# Tuning an antibody Fv against a DUF1904 protein

Target, a DUF1904 domain-containing protein from an unclassified Catenovulum: MPHLRLYAVSEAVAETLSETLLPELAQLTQSPLEDYNIQLIQSQFYQAGQKSQGNPQVEVLWFERALHIQNKCAKAITNALLPYYENTDIQVAFTVIGHKQYYINGEHF

Starting antibody Fv: VH: EVQLVQSGAEVKKPGASVKVSCKASGYSFTSSDIYWVRQAPGQGLEWIGEIDPQDGYTNFNEKFKSRATLTVDTSTSTAYLELSSLRSEDTAVYYCARYYYVYYWGQGTLVTVSS VL: DIQMTQSPSSLSASVGDRVTITCKASQNIRMVLAWFQQKPGKAPKGLIRSARILESGVPSRFSGSGSGTDFTLTISSLQPEDFATYYCQQYWSDYYTFGQGTKVEIK

The site was mostly helical. In the starting model, VH set acidic residues against the target's K72 and K75, and tyrosines against its H68, N79, L82 and P83. VL covered target residues E19, T20, P23, E24 and Q27.

All structures and binding outcomes here were predicted, and none was tested experimentally. Numbering is sequential along each chain, and residues without a VH or VL label belong to the target. Each mutant was built on and compared with the working design, the best one up to that point.

## 1. VH D33->R/D55->E/Y100->I

The modeled complex suggested that these swaps greatly loosened binding. VH D33 had formed salt bridges with K72 and K75, VH D55 had hydrogen-bonded to N71, and VH Y100 had rested on L82. The mutant had no reliable pose. An arginine facing lysines probably turned attraction into repulsion, though the other swaps may have contributed.

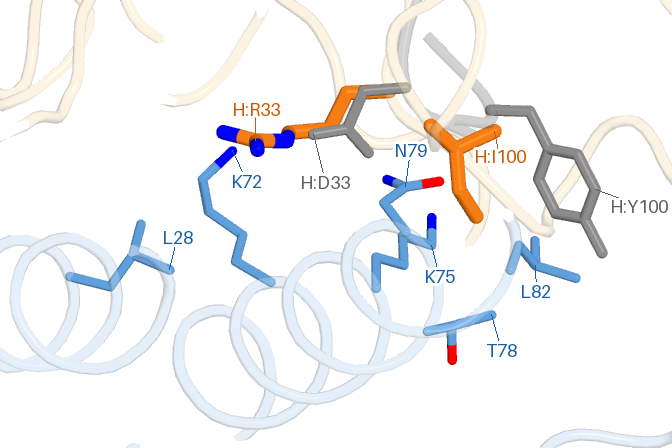
VH Y100->I and D33->R, overlaid on the earlier pose near K72, K75 and L82, with old side chains gray, new ones orange and target residues blue. These views use one predicted model apiece and draw its polar contacts as dashes; the text goes by what most predictions agree on, which may be fewer bonds.

## 2. VH S32->A

This swap was predicted to be favorable for binding. Serine and alanine both only grazed K75, but VH Y100 gained packing against T78. Removing the hydroxyl may have let the neighboring loops settle differently. The mutant became the working design.

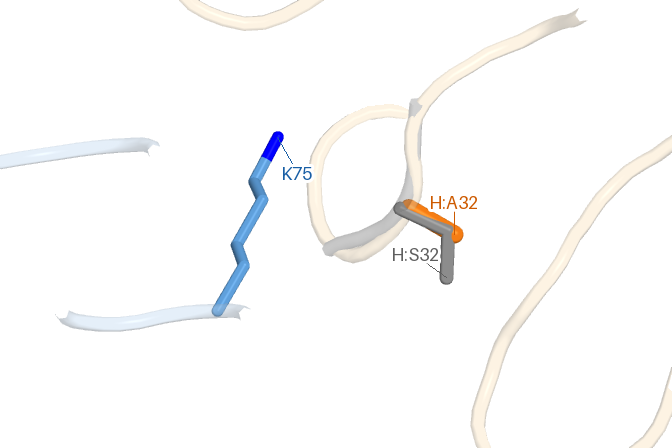
VH S32->A beside K75.

## 3. VH A32->Q/Y101->I and VL Y91->N

Our model estimated that this combination sharply diminished binding. VH Y101 had lain across L82 and P83 while its backbone hydrogen-bonded to N79, and VL Y91 had packed against E24. The mutant could not be placed with confidence. Losing both broad rings may have cost too much surface, or glutamine may have crowded VH position 32.

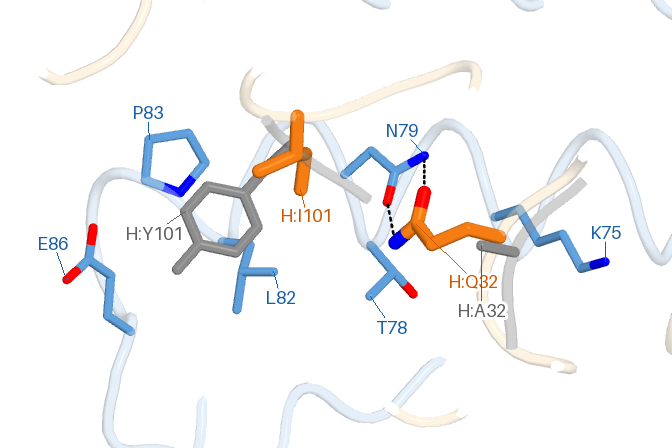
VH Y101->I and A32->Q with K75, N79, L82 and P83.

## 4. VH S31->N/Y101->S and VL S50->H

The modeled complex suggested much looser binding with these swaps, and its pose was uncertain. VH S31 had only brushed K75, while VL S50 had sat against T20. Serine is too small to cover L82 and P83 as VH Y101 had, and histidine may have been too bulky beside T20.

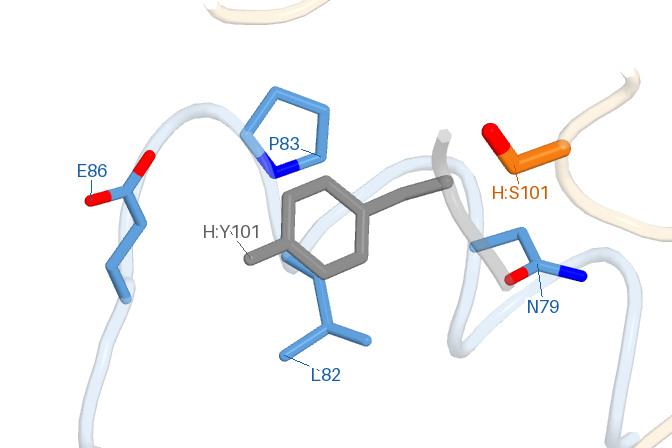
VH Y101->S, overlaid on the earlier pose near N79, L82 and P83.

## 5. VH T30->R/Y100->F

This pair was predicted to be strongly unfavorable for binding. VH F100 kept the tyrosine's packing on T78 and L82, and VL R49 gained a hydrogen bond to the backbone of N79. However, VH position 30 lost its backbone hydrogen bond to K75. Arginine beside that lysine was the likelier cause, although it was not tested alone.

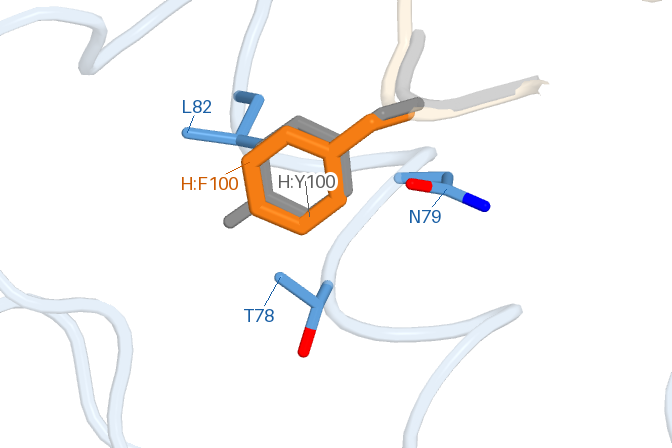
VH Y100->F against T78, N79 and L82.

## 6. VH E50->W/Y99->I/Y101->D

Our model estimated that these swaps severely diminished binding. VH E50 had formed a salt bridge with K72, VH Y99 had packed on N79, and VH Y101 had covered L82 and P83. No dependable pose emerged. Tryptophan cannot supply the lost charge, and aspartate suits a nonpolar patch poorly, so either could have been responsible.

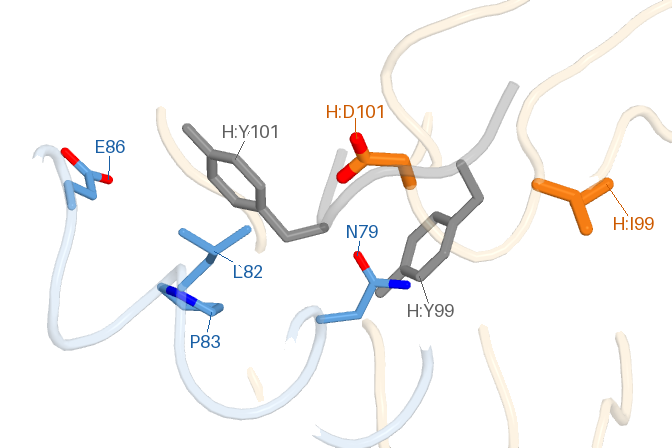
VH Y101->D and Y99->I, overlaid on the earlier pose near N79, L82 and P83.

## 7. VH D55->Y and VL Y91->F

The modeled complex suggested that this pair loosened binding considerably, leaving the pose unresolved. VH D55 had hydrogen-bonded to N71, and VL Y91 had leaned on E24. A bulky ring in place of the short aspartate may have disrupted the former contact, while phenylalanine offered the glutamate no polar group.

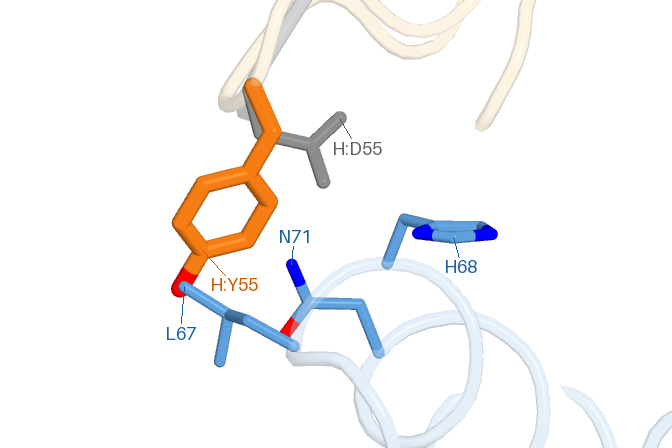
VH D55->Y, overlaid on the earlier pose near L67, H68 and N71.

## 8. VH P53->T and VL S50->H/S56->P

These swaps were predicted to be highly unfavorable for binding, with no trustworthy pose. VH P53 and VL S56 had made only glancing contact with K75 and E86, respectively, but removing or adding proline can reshape a loop. VL S50->H had also appeared in mutant 4, which hinted at limited room against T20 without proving it.

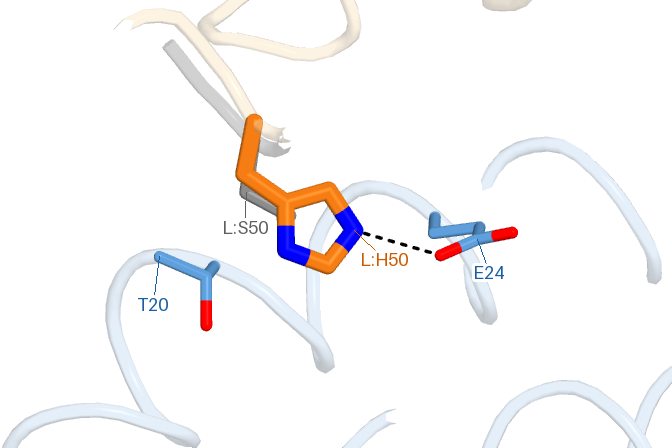
VL S50->H beside T20 and E24.

## 9. VH Y100->Q and VL R30->Y/W92->F

Our model estimated that this combination boosted binding. VL Y30 kept the arginine's contact with P23 and added L33, nonpolar partners that suit an aromatic ring. VH Q100 held on to L82 and traded T78 for N79, which VH Y99 stopped touching. VL F92 still packed on P23 and Q27, though without the backbone hydrogen bond to Q27.

The wider reach of VL Y30 was a plausible source of the gain, but all three swaps entered the working design together.

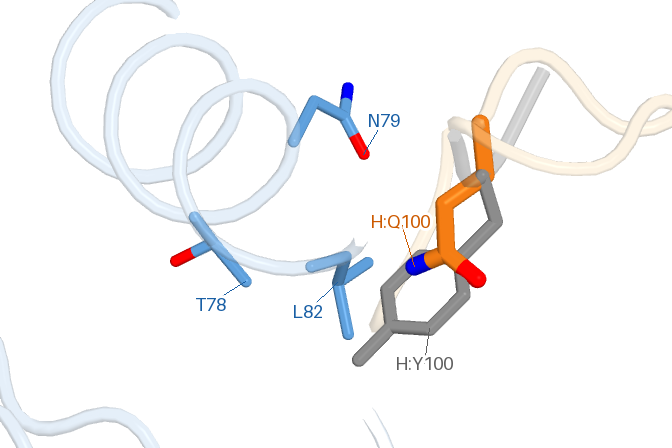
VH Y100->Q with T78, N79 and L82.

## 10. VL Y30->N/V32->A/F92->W

The modeled complex suggested that these swaps greatly loosened binding, and the pose shifted. VL N30 left P23 and L33 and only skimmed the target's S31. VL position 32 moved from E24 to Q27, and VL W92 engaged Q27 and Q30.

VH found new contacts with K75 and N79, but VH Q100 and VH Y101 came off the patch formed by L82 and P83. The new contacts apparently did not repay the lost nonpolar packing.

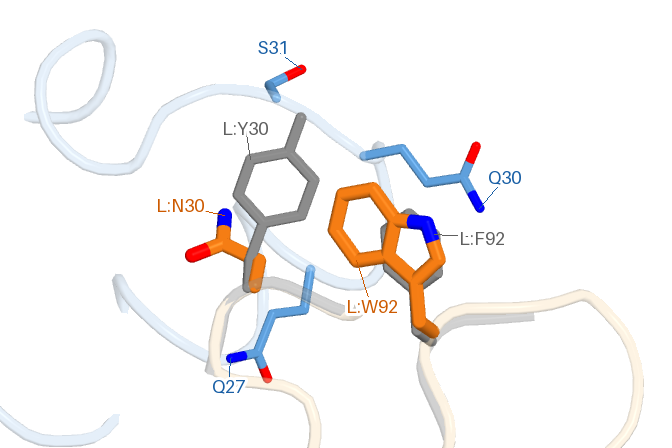
VL F92->W and Y30->N near target Q27, Q30 and S31, with the old binder overlaid on the new pose.

## 11. VL Y91->W

This swap was predicted to be roughly neutral for binding. Tryptophan packed on E24 as tyrosine had, and VL R49 picked up a hydrogen bond to N79. The position evidently had room for a larger ring but gained little from it, so the working design kept tyrosine.

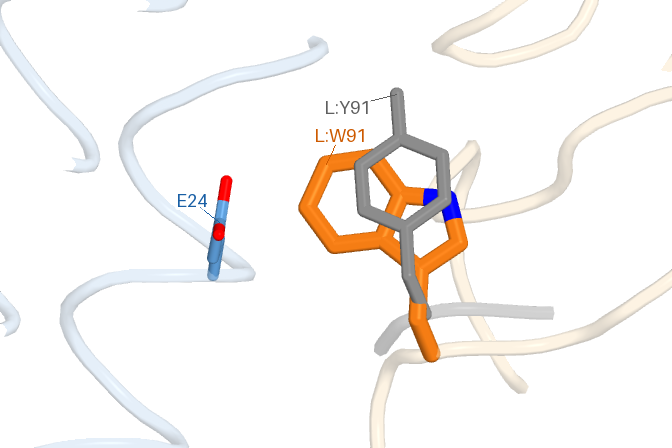
VL Y91->W against E24.

## 12. VH P53->I and VL Y30->R/D94->F

Our model estimated that this set sharply diminished binding. VL R30 touched P23 and L33 just as tyrosine had, VL F94 packed on L28 and I69 where aspartate had only grazed L28, and VH Y99 and VH Y101 gained packing on N79.

Against that, VH position 53 lost its light touch on K75, VH T30 lost its backbone hydrogen bond to that lysine, and VL I53 left P83. Removing the proline may have disturbed the loops around K75.

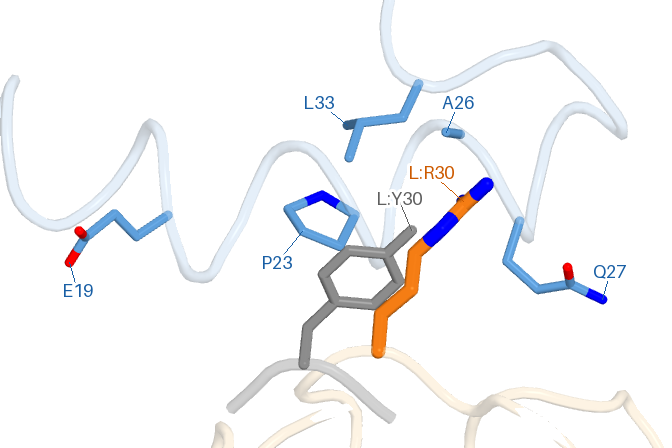
VL Y30->R near P23, Q27 and L33.

## 13. VH Q54->L and VL V32->M

The modeled complex suggested that this pair tightened binding. VH L54 replaced a hydrogen bond to N71 with packing against the same residue, and VL M32 stayed on E24 as valine had. Polar side chains also offer surface for nonpolar groups to cover, and leucine or the longer, flexible methionine may have fitted it more snugly. Both swaps joined the working design.

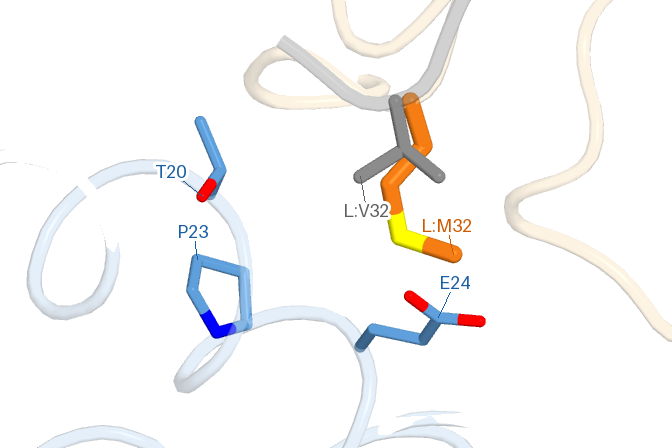
VL V32->M with T20, P23 and E24.

## 14. VH D33->N and VL E55->L/Y91->W

These swaps were predicted to be unfavorable for binding. The salt bridges from VH D33 to K72 and K75 gave way to a hydrogen bond with K75, although VL D94 gained a salt bridge to K72. VL position 55 had no stable contact before or after, and VL W91 packed more fully on E24. Since that tryptophan had been neutral in mutant 11, the lost charge at VH position 33 was the likeliest cause.

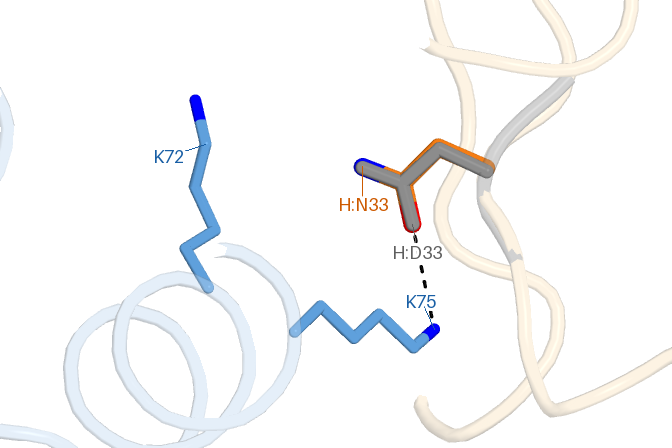
VH D33->N facing K72 and K75.

## 15. VH A32->S

Our model estimated that restoring serine diminished binding. Either residue barely reached K75, so the contacts did not explain the difference. Still, this swap and mutant 2 each isolated the position, and both favored alanine, which stayed.

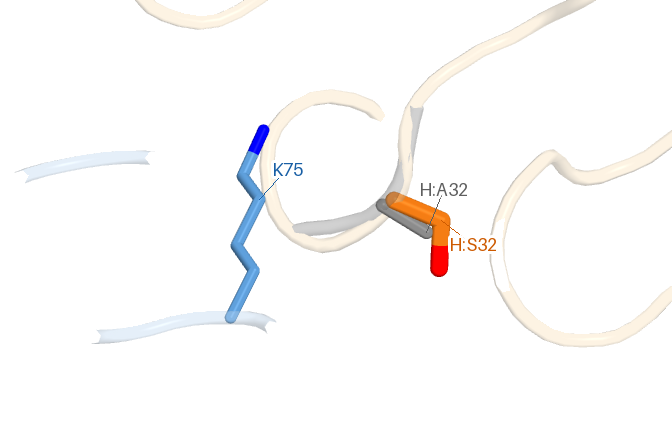
VH A32->S beside K75.

## 16. VL D94->Q

The modeled complex suggested that this swap left binding about the same. Aspartate had only brushed Q27, and glutamine made no lasting contact. The position appeared peripheral in this pose, and the working design was unchanged.

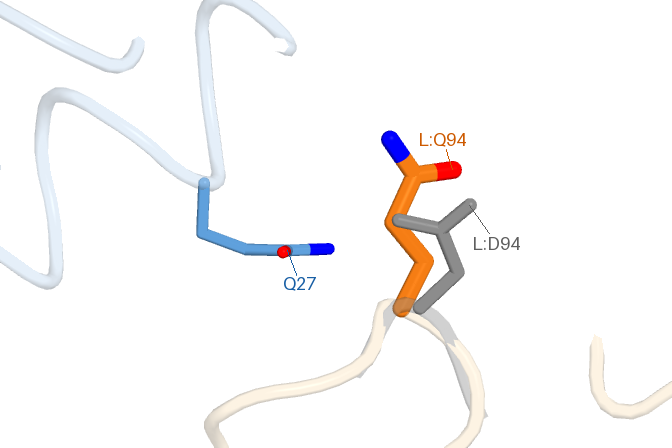
VL D94->Q near Q27.

## 17. VH S28->T/V102->P and VL S56->K

This combination was predicted to be favorable for binding. VL S56 had scarcely reached E86, whereas the longer, positive lysine packed against it and formed a salt bridge. VH P102 made a faint new contact with E86, and VH position 28 still had no consistent partner. The charge pair was the most direct explanation, though it was not isolated. All three swaps were kept.

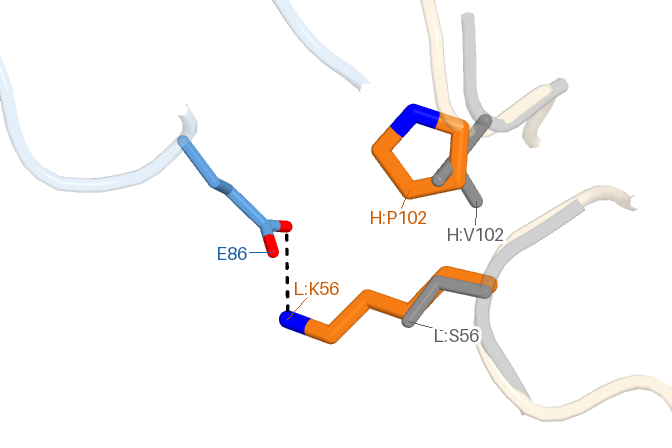
VL S56->K and VH V102->P around E86.

## The final design

Mutant 17 was the best overall, with a confidently modeled interface and much better predicted binding than the start. It carried VH S28->T/S32->A/Q54->L/Y100->Q/V102->P and VL R30->Y/V32->M/S56->K/W92->F.

Final sequence: VH: EVQLVQSGAEVKKPGASVKVSCKASGYTFTSADIYWVRQAPGQGLEWIGEIDPLDGYTNFNEKFKSRATLTVDTSTSTAYLELSSLRSEDTAVYYCARYQYPYYWGQGTLVTVSS VL: DIQMTQSPSSLSASVGDRVTITCKASQNIYMMLAWFQQKPGKAPKGLIRSARILEKGVPSRFSGSGSGTDFTLTISSLQPEDFATYYCQQYFSDYYTFGQGTKVEIK

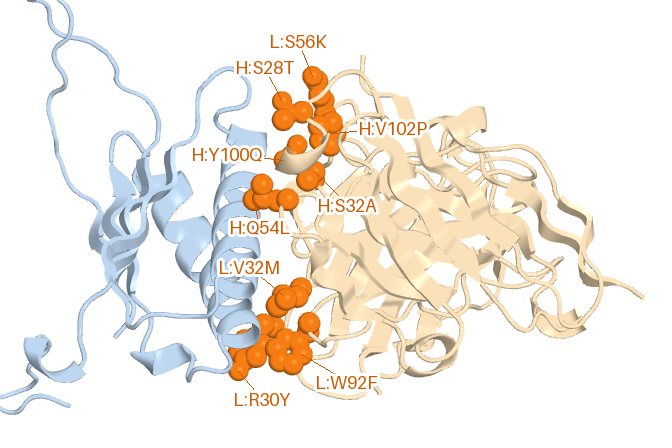
The final complex, with the target pale blue, the binder pale orange and side chains that differ from the start as orange spheres.

## What this target wants

The predictions favored acidic side chains at VH D33, E50 and D52 to meet K72 and K75, supported by the backbone of VH T30. N71 was served by a short hydrogen-bonding partner, VH D55, and a nonpolar neighbor, VH L54. Alanine was preferred to serine at VH position 32, the only gain traced to a single swap.

They also favored rings over the nonpolar patches: VH Y101 on L82 and P83, and VL Y30 on P23 and L33. VH position 100 could reach L82 with glutamine instead of a ring. VL M32 packed on E24, VL position 91 accepted tyrosine or tryptophan, and VL F92 lay against Q27, its backbone hydrogen bond restored in the final model. Positive residues suited the outlying glutamates, with VL R52 at E19 and VL K56 at E86.

The predictions argued against putting arginine near the target's lysines, removing the acids around them or VH D55, replacing VH Y101 or VH P53, and placing histidine at VL position 50. Each of these was tested only alongside other swaps, so they remain cautions rather than firm rules.